Reading the interface of a minibinder against a BrnT toxin

The starting design is a 64-residue minibinder that sets a helix, a strand and an acidic tail against a BrnT family toxin from Caulobacter. Nothing here has been measured: every structure and every outcome is a computed prediction.

Target sequence: MQFDVQFDPAKNQANIAKHGVSLERAPEMDIRAVLVDERHDYGEVRYRALGFIDGVAHCLVFTDRQGELRAISLRRAHQKEMKRYVSQANG

Starting design: NAEFDRLFTRAFLRAARRAFRRPGPKPVTFTVPFRGRTYSYEILFIRPRRRSREDEEEAADDDQ

The two are predicted to dock like this:
Amino acid sequence: MQFDVQFDPAKNQANIAKHGVSLERAPEMDIRAVLVDERHDYGEVRYRALGFIDGVAHCLVFTDRQGELRAISLRRAHQKEMKRYVSQANG
Amino acid sequence: NAEFDRLFTRAFLRAARRAFRRPGPKPVTFTVPFRGRTYSYEILFIRPRRRSREDEEEAADDDQ
């Protein structure tokens, strides 16, 4: 995909430390499925995108802030979540 | 290209907001016209009726 991504640099540093992936790479994702996450703990609506970066399954958590996509975390996806949501997408 | 990225982002977020009005999977095709070409995308948008235990375990791994 090609999208305009925003993020907090401190959250990016934490994401790199924990997952080994920069949030800067989020626009490289070939997004196949998007879930809405309406957890009350967040105070805002979050989305989870499942897809591929360089053929490797990834999961991006983001929010829609006034028409801008703000990345929260990016990690390799678990096989079970890909099977659950991406196989249903028939792709 | 910054202009394309902005146009894609707006189309993508609009598609998401429209798809999430109702529960269930919604396969959506949306387009981005740019410099005389039309780019087409197909994405499955899912609004689960209730979060599963497995989803909660995987979300904890996201370090929110």
């Amino acid at each position: 995909m090609q999208f305009d991504v925003q993020f907090d640099p401190a959250k990016n540093q934490a994401n790199i430390a924990k997952h080994g992936v920069s949030l800067e790479r989020a626009p490289e994702m070939d997004i196949r499925a998007v879930l809405v996450d309406e957890r009350h703990d967040y105070g805002e609506v979050r989305y989870r995108a499942l897809g591929f970066i360089d053929g490797v399954a990834h999961c991006l958590v983001f929010t829609d802030r006034q028409g801008e996509l703000r990345a929260i975390s990016l990690r390799r996806a678990h096989q079970k979540e890909m099977k659950r949501y991406v196989s249903q997408a028939n792709g | 290209n910054a202009e394309f990225d902005r146009l894609f982002t707006r189309a993508f977020l609009r598609a998401a907001r429209r798809a999430f009005r109702r529960p269930g999977p919604k396969p959506v095709t949306f387009t981005v016209p740019f410099r005389g070409r039309t780019y087409s995308y197909e994405i499955l948008f899912i609004r689960p009726r209730r979060r599963s235990r497995e989803d909660e375990e995987e979300a904890a791994d996201d370090d929110q």

The binder's first helix lays Phe8, Phe12, Leu13 and Phe20 across the target's N-terminus and sheet. Binder residues 44 to 46 form backbone hydrogen bonds with the target's strand at Arg32, Val34 and Val36. In the binder's second helix, Glu58 and Asp62 form salt bridges with target arginines. Each variant is built from, and compared with, the best design so far, called the template.

True or false: the variant with L13M, F20N, F45L and E54Y is predicted to bind less tightly than the template.

Result: True. In the first helix, Phe20 covers the target's Val34, Leu35, Val36 and Tyr47, whereas the small, polar Asn20 reaches only Val36, a plausible cost. Met13 shifts toward the target's Tyr47 and Phe62, Leu45 keeps its contact with target Val34, and Tyr54 meets target Lys80.

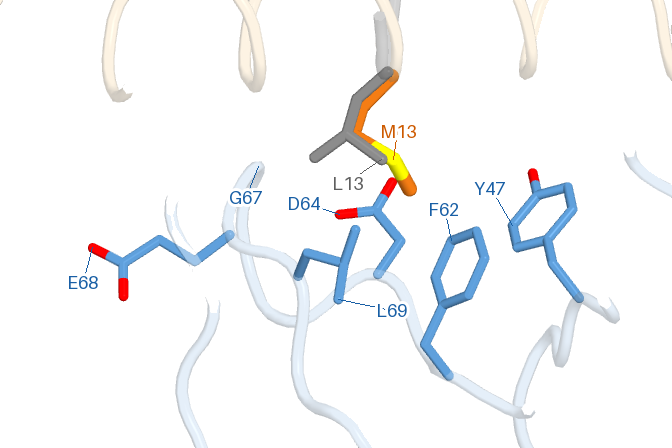
L13M near target Tyr47, Phe62 and Asp64, with the old side chain gray, the new one orange and target residues blue. Each close-up shows one of several predicted models, with close polar atoms joined by dashes; some don't hold up in repeat predictions, and the text doesn't count them.

Does the variant with L13R, E42F, L44I and D63E gain or lose predicted affinity?

Result: Neither; it is about unchanged. Arg13 forms a salt bridge with the target's Asp64 while the binder's Arg17 loses its own, so one may simply replace the other. Ile44 preserves the backbone pairing, and Phe42 and Glu63 only graze the target.

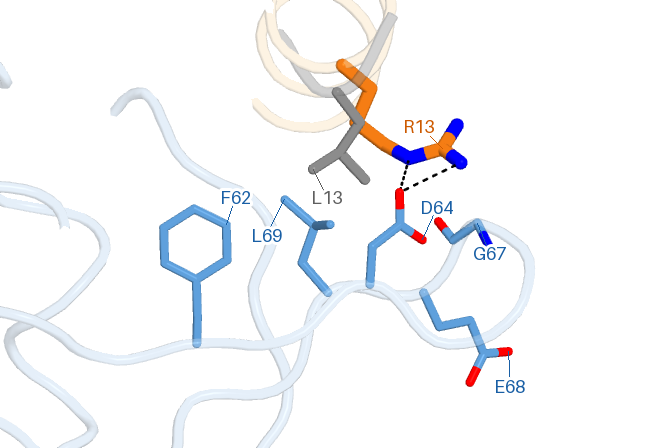
L13R beside target Asp64, Gly67 and Leu69.

Would the binder be expected to bind better or worse after F12M, F20Y, I43P and E54Y?

Result: Much worse. Phe12 sits among the target's Ile31, Val34, Phe62 and Leu69, and Met12 retains only Ile31. Tyr20 lets go of target Val34, Leu35 and Tyr47, and Pro43 gives up most of the isoleucine's contact. Thinner hydrophobic coverage is a likely cause.

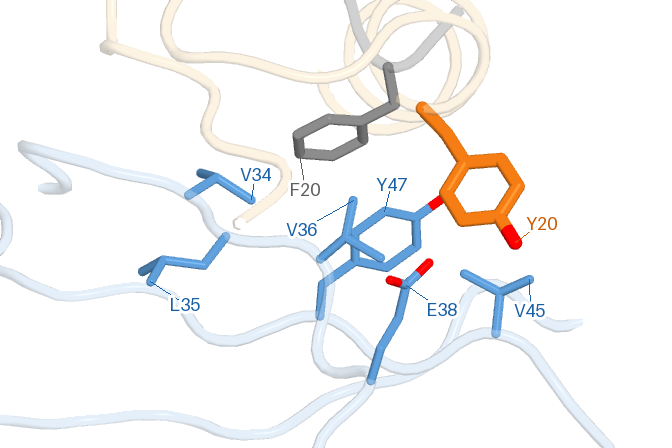
F20Y with target Val34, Val36, Val45 and Tyr47.

What is the call on L13M, E42Q and R51P: keep, cut or indifferent?

Result: Keep; predicted binding improves, and this variant becomes the template. Loop residue Arg51 bridges to the target's Asp37 but also lies near its Arg39 and Arg48. Pro51 sheds both the bridge and the repulsion while still touching Arg39. Met13 reaches target Tyr47 and Leu69, and Gln42 contributes little contact. Charge relief and better packing could both help.

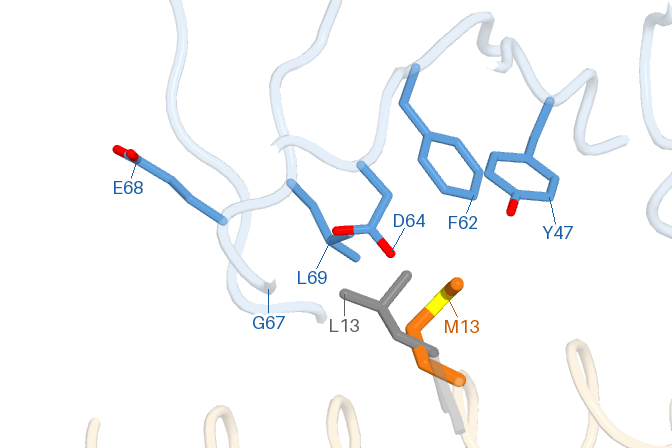
L13M among target Tyr47, Asp64 and Leu69.

Do F12Y, S52T and E58A push predicted affinity up or down?

Result: Far down, and the model finds no reliable placement for the binder. Tyr12 adds a hydroxyl where Phe12 meets hydrophobic target residues, Ala58 cannot form glutamate's bridge to target Arg84, and Thr52 alters a loop position with no lasting contact. Without a trustworthy structure, the cause stays open.

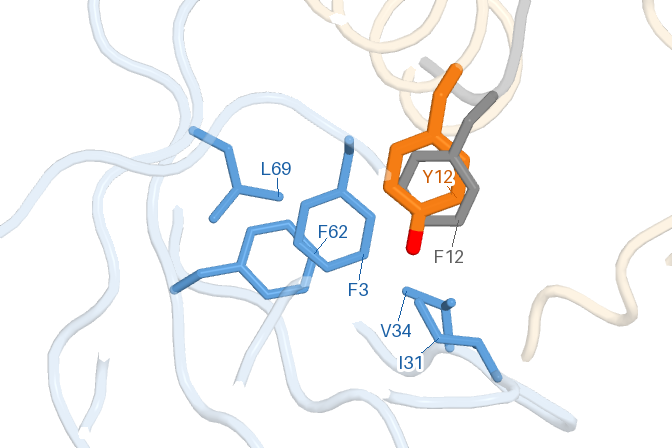
F12Y with target Phe3, Ile31, Val34 and Phe62.

Do F12Y, F20A and E58A strengthen or weaken the modelled complex?

Result: They weaken it greatly. Tyr12 holds only the target's Phe62, losing Phe3, Ile31 and Val34. Ala20 is too short to do more than brush target Val36 and Tyr47, and Ala58 drops its salt bridge. Both aromatic contacts shrink together, which may account for the fall.

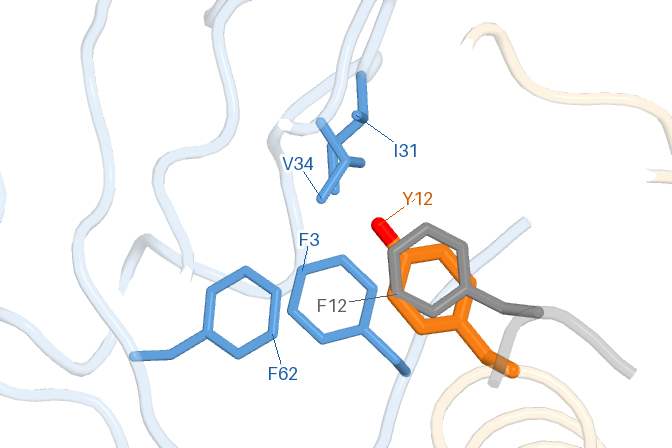
F12Y near target Phe3, Ile31, Val34 and Phe62.

True or false: the variant with F20A, Y41F, R47K and E56A is predicted to bind less tightly than the template.

Result: True, by a wide margin. Ala20 again leaves its patch largely uncovered. Phe41 loses the tyrosine's contact with target Met1, and Lys47 trades arginine's hold on target Val36 and Glu38 for a hydrogen bond to Gln88. Ala56 gives up only a faint contact. Several losses probably add together.

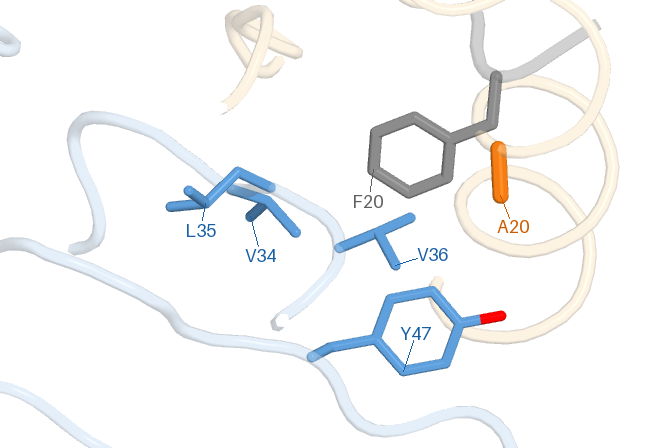
F20A over target Val34, Val36 and Tyr47.

Does the variant with Y41F, I43T, E54R and A60E gain or lose predicted affinity?

Result: It loses a great deal. Thr43 scarcely meets the target strand, and the binder's Leu44 no longer pairs with target Arg32. Arg54 brings positive charge toward the target's Lys80 and Arg84, which may repel it. Phe41 still touches target Met1, and Glu60 gains a backbone hydrogen bond with target Lys18.

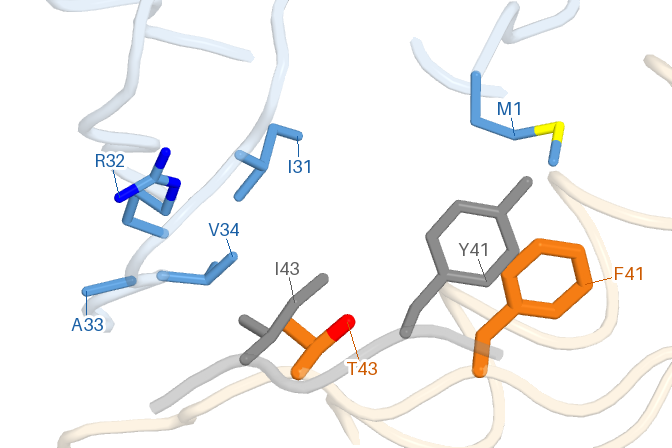
I43T and Y41F near target Met1, Ile31 and Ala33.

Would the binder be expected to bind better or worse after F12Y and E58A?

Result: Much worse. Tyr12 keeps only target Val34, while Ala58 loses its contacts with target Glu81 and Arg84. This pair is thus enough for a large predicted loss. Burying a hydroxyl among hydrophobic side chains is usually costly, though the two mutations are not separated here.

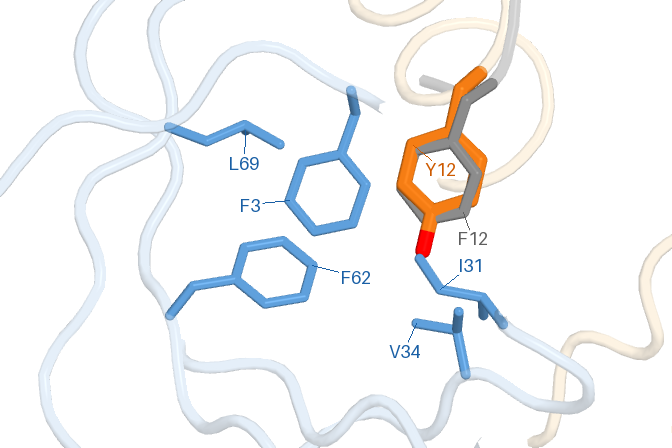
F12Y beside target Phe3, Ile31, Val34 and Phe62.

What is the call on F4Y, R47L, A60G and Q64A: keep, cut or indifferent?

Result: Cut; predicted binding falls sharply. Leu47 still touches the target's Val36 but cannot bridge to Glu38. Ala64 loses the terminal glutamine's hydrogen bonds to target Asn15 and Ile72, and Gly60 may loosen the second helix. Tyr4 gains contact with target Gln2, apparently too little to compensate.

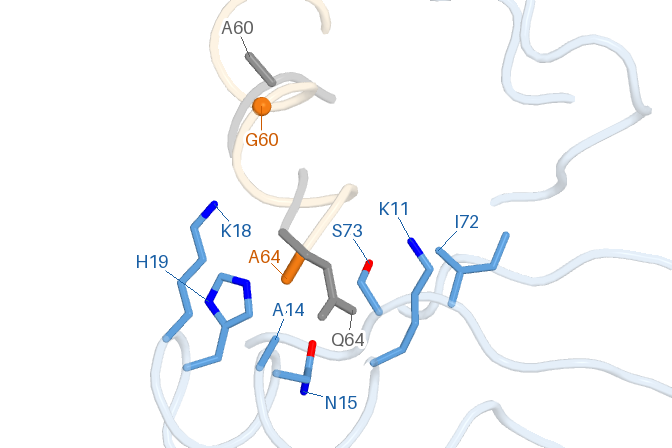
Q64A and A60G near target Asn15, Lys18 and Ile72.

Do A2P, F8Y, I43G and E58A push predicted affinity up or down?

Result: Up, and this variant becomes the template. The contacts do not readily explain why. Pro2 and Gly43 make no lasting contact, and Tyr8 keeps target Met1 but loses Phe3. Ala58 gives up the bridge to target Arg84, although it also escapes repulsion from Glu81. Since E58A is tolerated here, F12Y becomes the stronger suspect in the earlier variants carrying both.

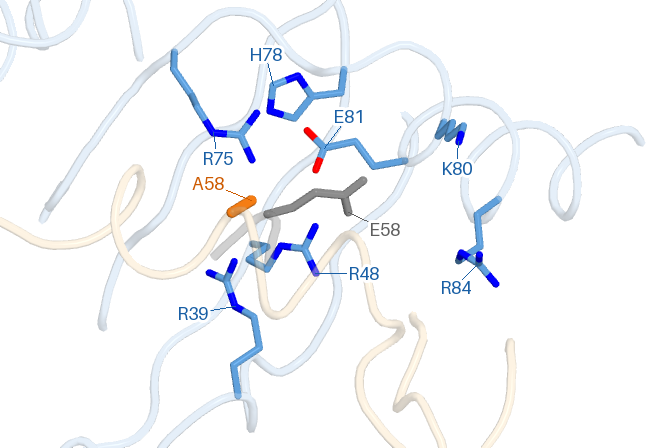
E58A among target Arg75, His78, Glu81 and Arg84.

Do D5Y, T9A and G24R strengthen or weaken the modelled complex?

Result: They weaken it severely, leaving no dependable binding geometry. In the template, Asp5 and Thr9 hydrogen-bond to the target backbone at Gln2 and Asp4. Alanine has no hydroxyl and tyrosine is much bulkier than aspartate, so that grip may fail. Gly24 makes no steady contact, but replacing it could disturb its loop.

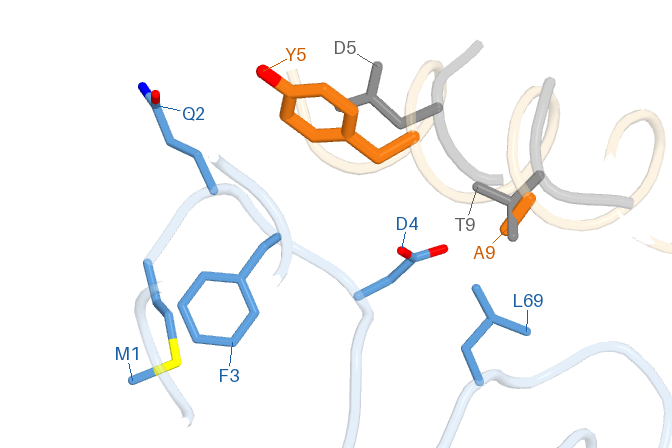
D5Y and T9A beside target Met1, Gln2, Phe3 and Asp4.

True or false: the variant with M13I, F45Y, D55W and A58W is predicted to bind less tightly than the template.

Result: True, and markedly so; the binder's position becomes uncertain. Tryptophan cannot reproduce Asp55's salt bridge to target Arg48, and large rings at 55 and 58 may crowd this polar surface. Ile13 adds branching and Tyr45 a hydroxyl at hydrophobic contacts, so either could contribute too.

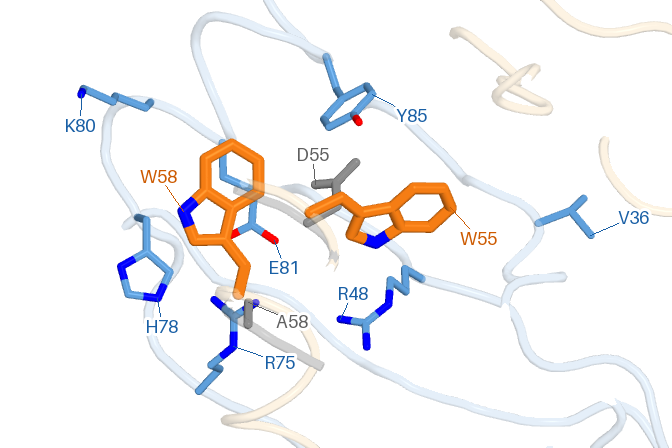
D55W and A58W near target Arg48, His78, Glu81 and Tyr85.

Does the variant with M13L, F20L, P51R and A58E gain or lose predicted affinity?

Result: It loses heavily. Leu20 keeps the target's Val36 and Tyr47 but misses Val34 and Leu35. The other mutations restore starting residues: Leu13 leaves target Tyr47, Arg51 lies against target Arg39, and Glu58 regains salt bridges along with its repulsion from target Glu81. Extra salt bridges evidently do not guarantee a better prediction.

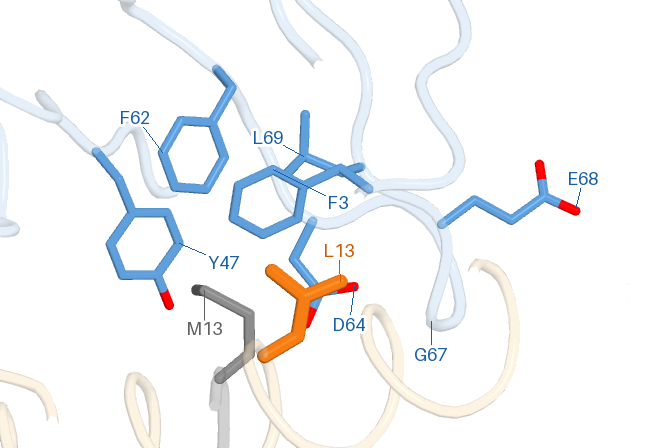
M13L with target Tyr47, Phe62, Asp64 and Leu69.

Would the binder be expected to bind better or worse after E56L and D61E?

Result: Better, and both mutations enter the template. In the second helix, Leu56 rests against the target's Arg39, which Glu56 only skims. Glu61 keeps the backbone hydrogen bond with target His19 and, being one carbon longer than aspartate, also reaches Arg75 and hydrogen-bonds to His78. Either gain could explain the improvement.

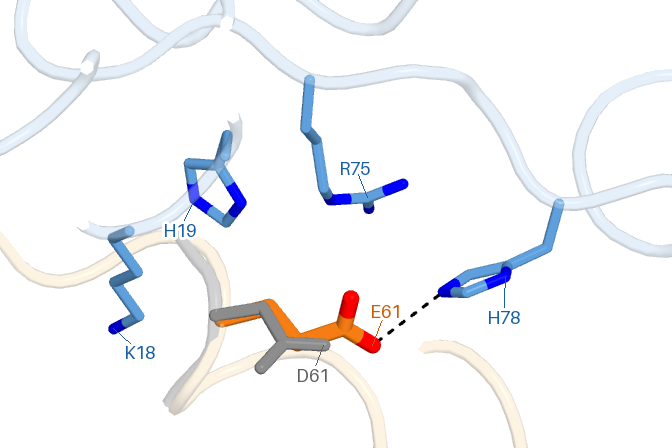
D61E beside target His19, Arg75 and His78.

What is the call on F20M, S52Q and D62H: keep, cut or indifferent?

Result: Cut; predicted binding is far poorer, and no convincing complex emerges. Asp62 bridges the target's Arg39 and Arg75, a job histidine lacks the negative charge to do. Met20 also removes the aromatic ring, and Gln52 enlarges a residue lying against target Arg84, so the blame cannot be assigned.

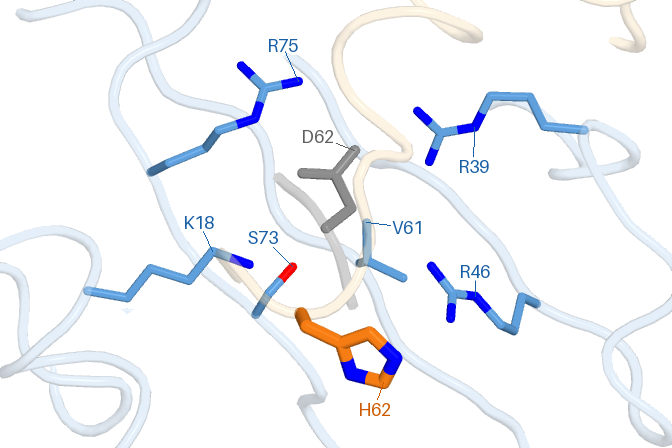
D62H near target Arg39, Arg46 and Arg75, with the variant laid onto the template's pose.

Do F45M and E54D push predicted affinity up or down?

Result: Down. Met45 still touches target Val34, and Asp54 keeps both the contact with target Lys80 and the bridge to Arg84, so the contacts offer little explanation. Aspartate's weaker preference for helices, or the loss of a rigid ring on the strand, might matter.

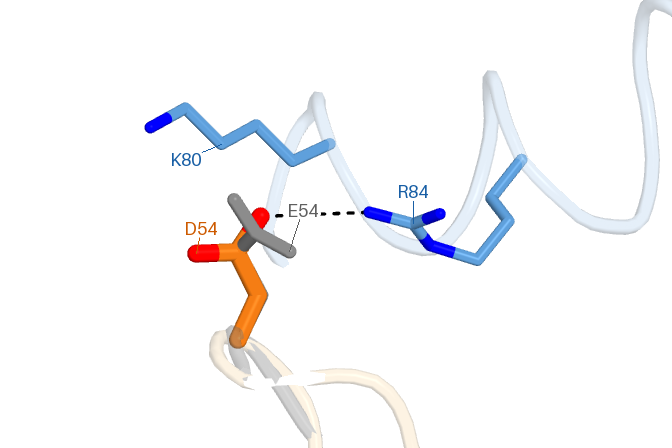
E54D with target Lys80 and Arg84.

Do F20A and S52T strengthen or weaken the modelled complex?

Result: They weaken it greatly, and the binder cannot be placed with confidence. Ala20 removes the ring spanning the target's Val34, Leu35, Val36 and Tyr47, while Thr52 adds a branch beside target Arg84. The missing ring fits the earlier losses, but every variant altering Ser52 also fares badly.

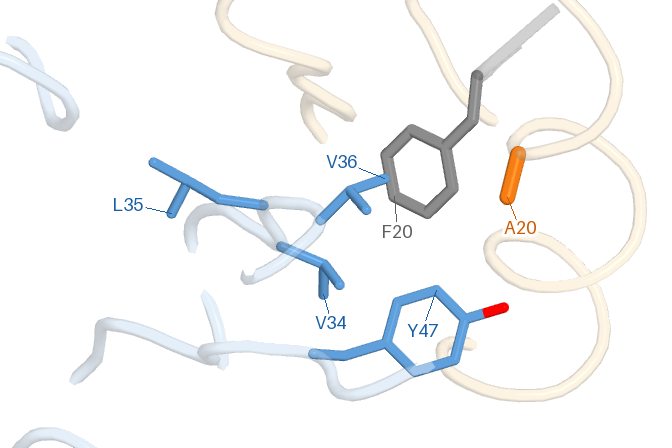
F20A with target Val34, Leu35, Val36 and Tyr47.

The best design is the template carrying A2P, F8Y, L13M, E42Q, I43G, R51P, E56L, E58A and D61E. It is predicted to bind far better than the start, with a confidently modelled interface.

Final design: NPEFDRLYTRAFMRAARRAFRRPGPKPVTFTVPFRGRTYSYQGLFIRPRRPSREDLEAAAEDDQ

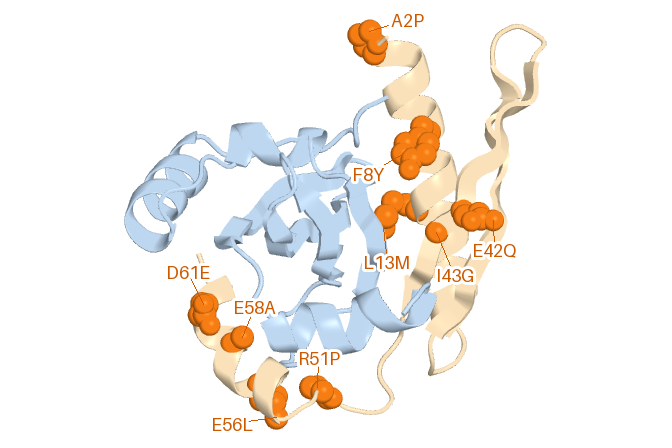
The final complex, with the target pale blue, the binder pale orange and side chains that differ from the start as orange spheres.

What does this target want? Because mutations arrive in groups, the answer rests on recurring patterns. Over the target's hydrophobic sheet, the predictions favor phenylalanine at binder positions 12, 20 and 45; every variant with a smaller, more flexible or more polar replacement does worse. Position 13 is more tolerant, with methionine reaching target Tyr47, Phe62 and Leu69. The best design also keeps Asp5 and Thr9 hydrogen-bonded to the target's N-terminal backbone, residues 44 and 46 paired with its strand, and Arg47 bridged to its Glu38.

Against the target's basic surface, the predictions favor well-placed acids at binder positions 54, 55, 61 and 62, together with Pro51, a small Ser52, a hydrophobic Leu56 and a hydrogen-bonding Gln64. Position 58, near target Glu81, can do without its charge. The changes to avoid, on these predictions, are a hydroxyl on the ring at 12, loss of the phenylalanine at 20, and positive or bulky aromatic side chains in place of the second helix's interface acids.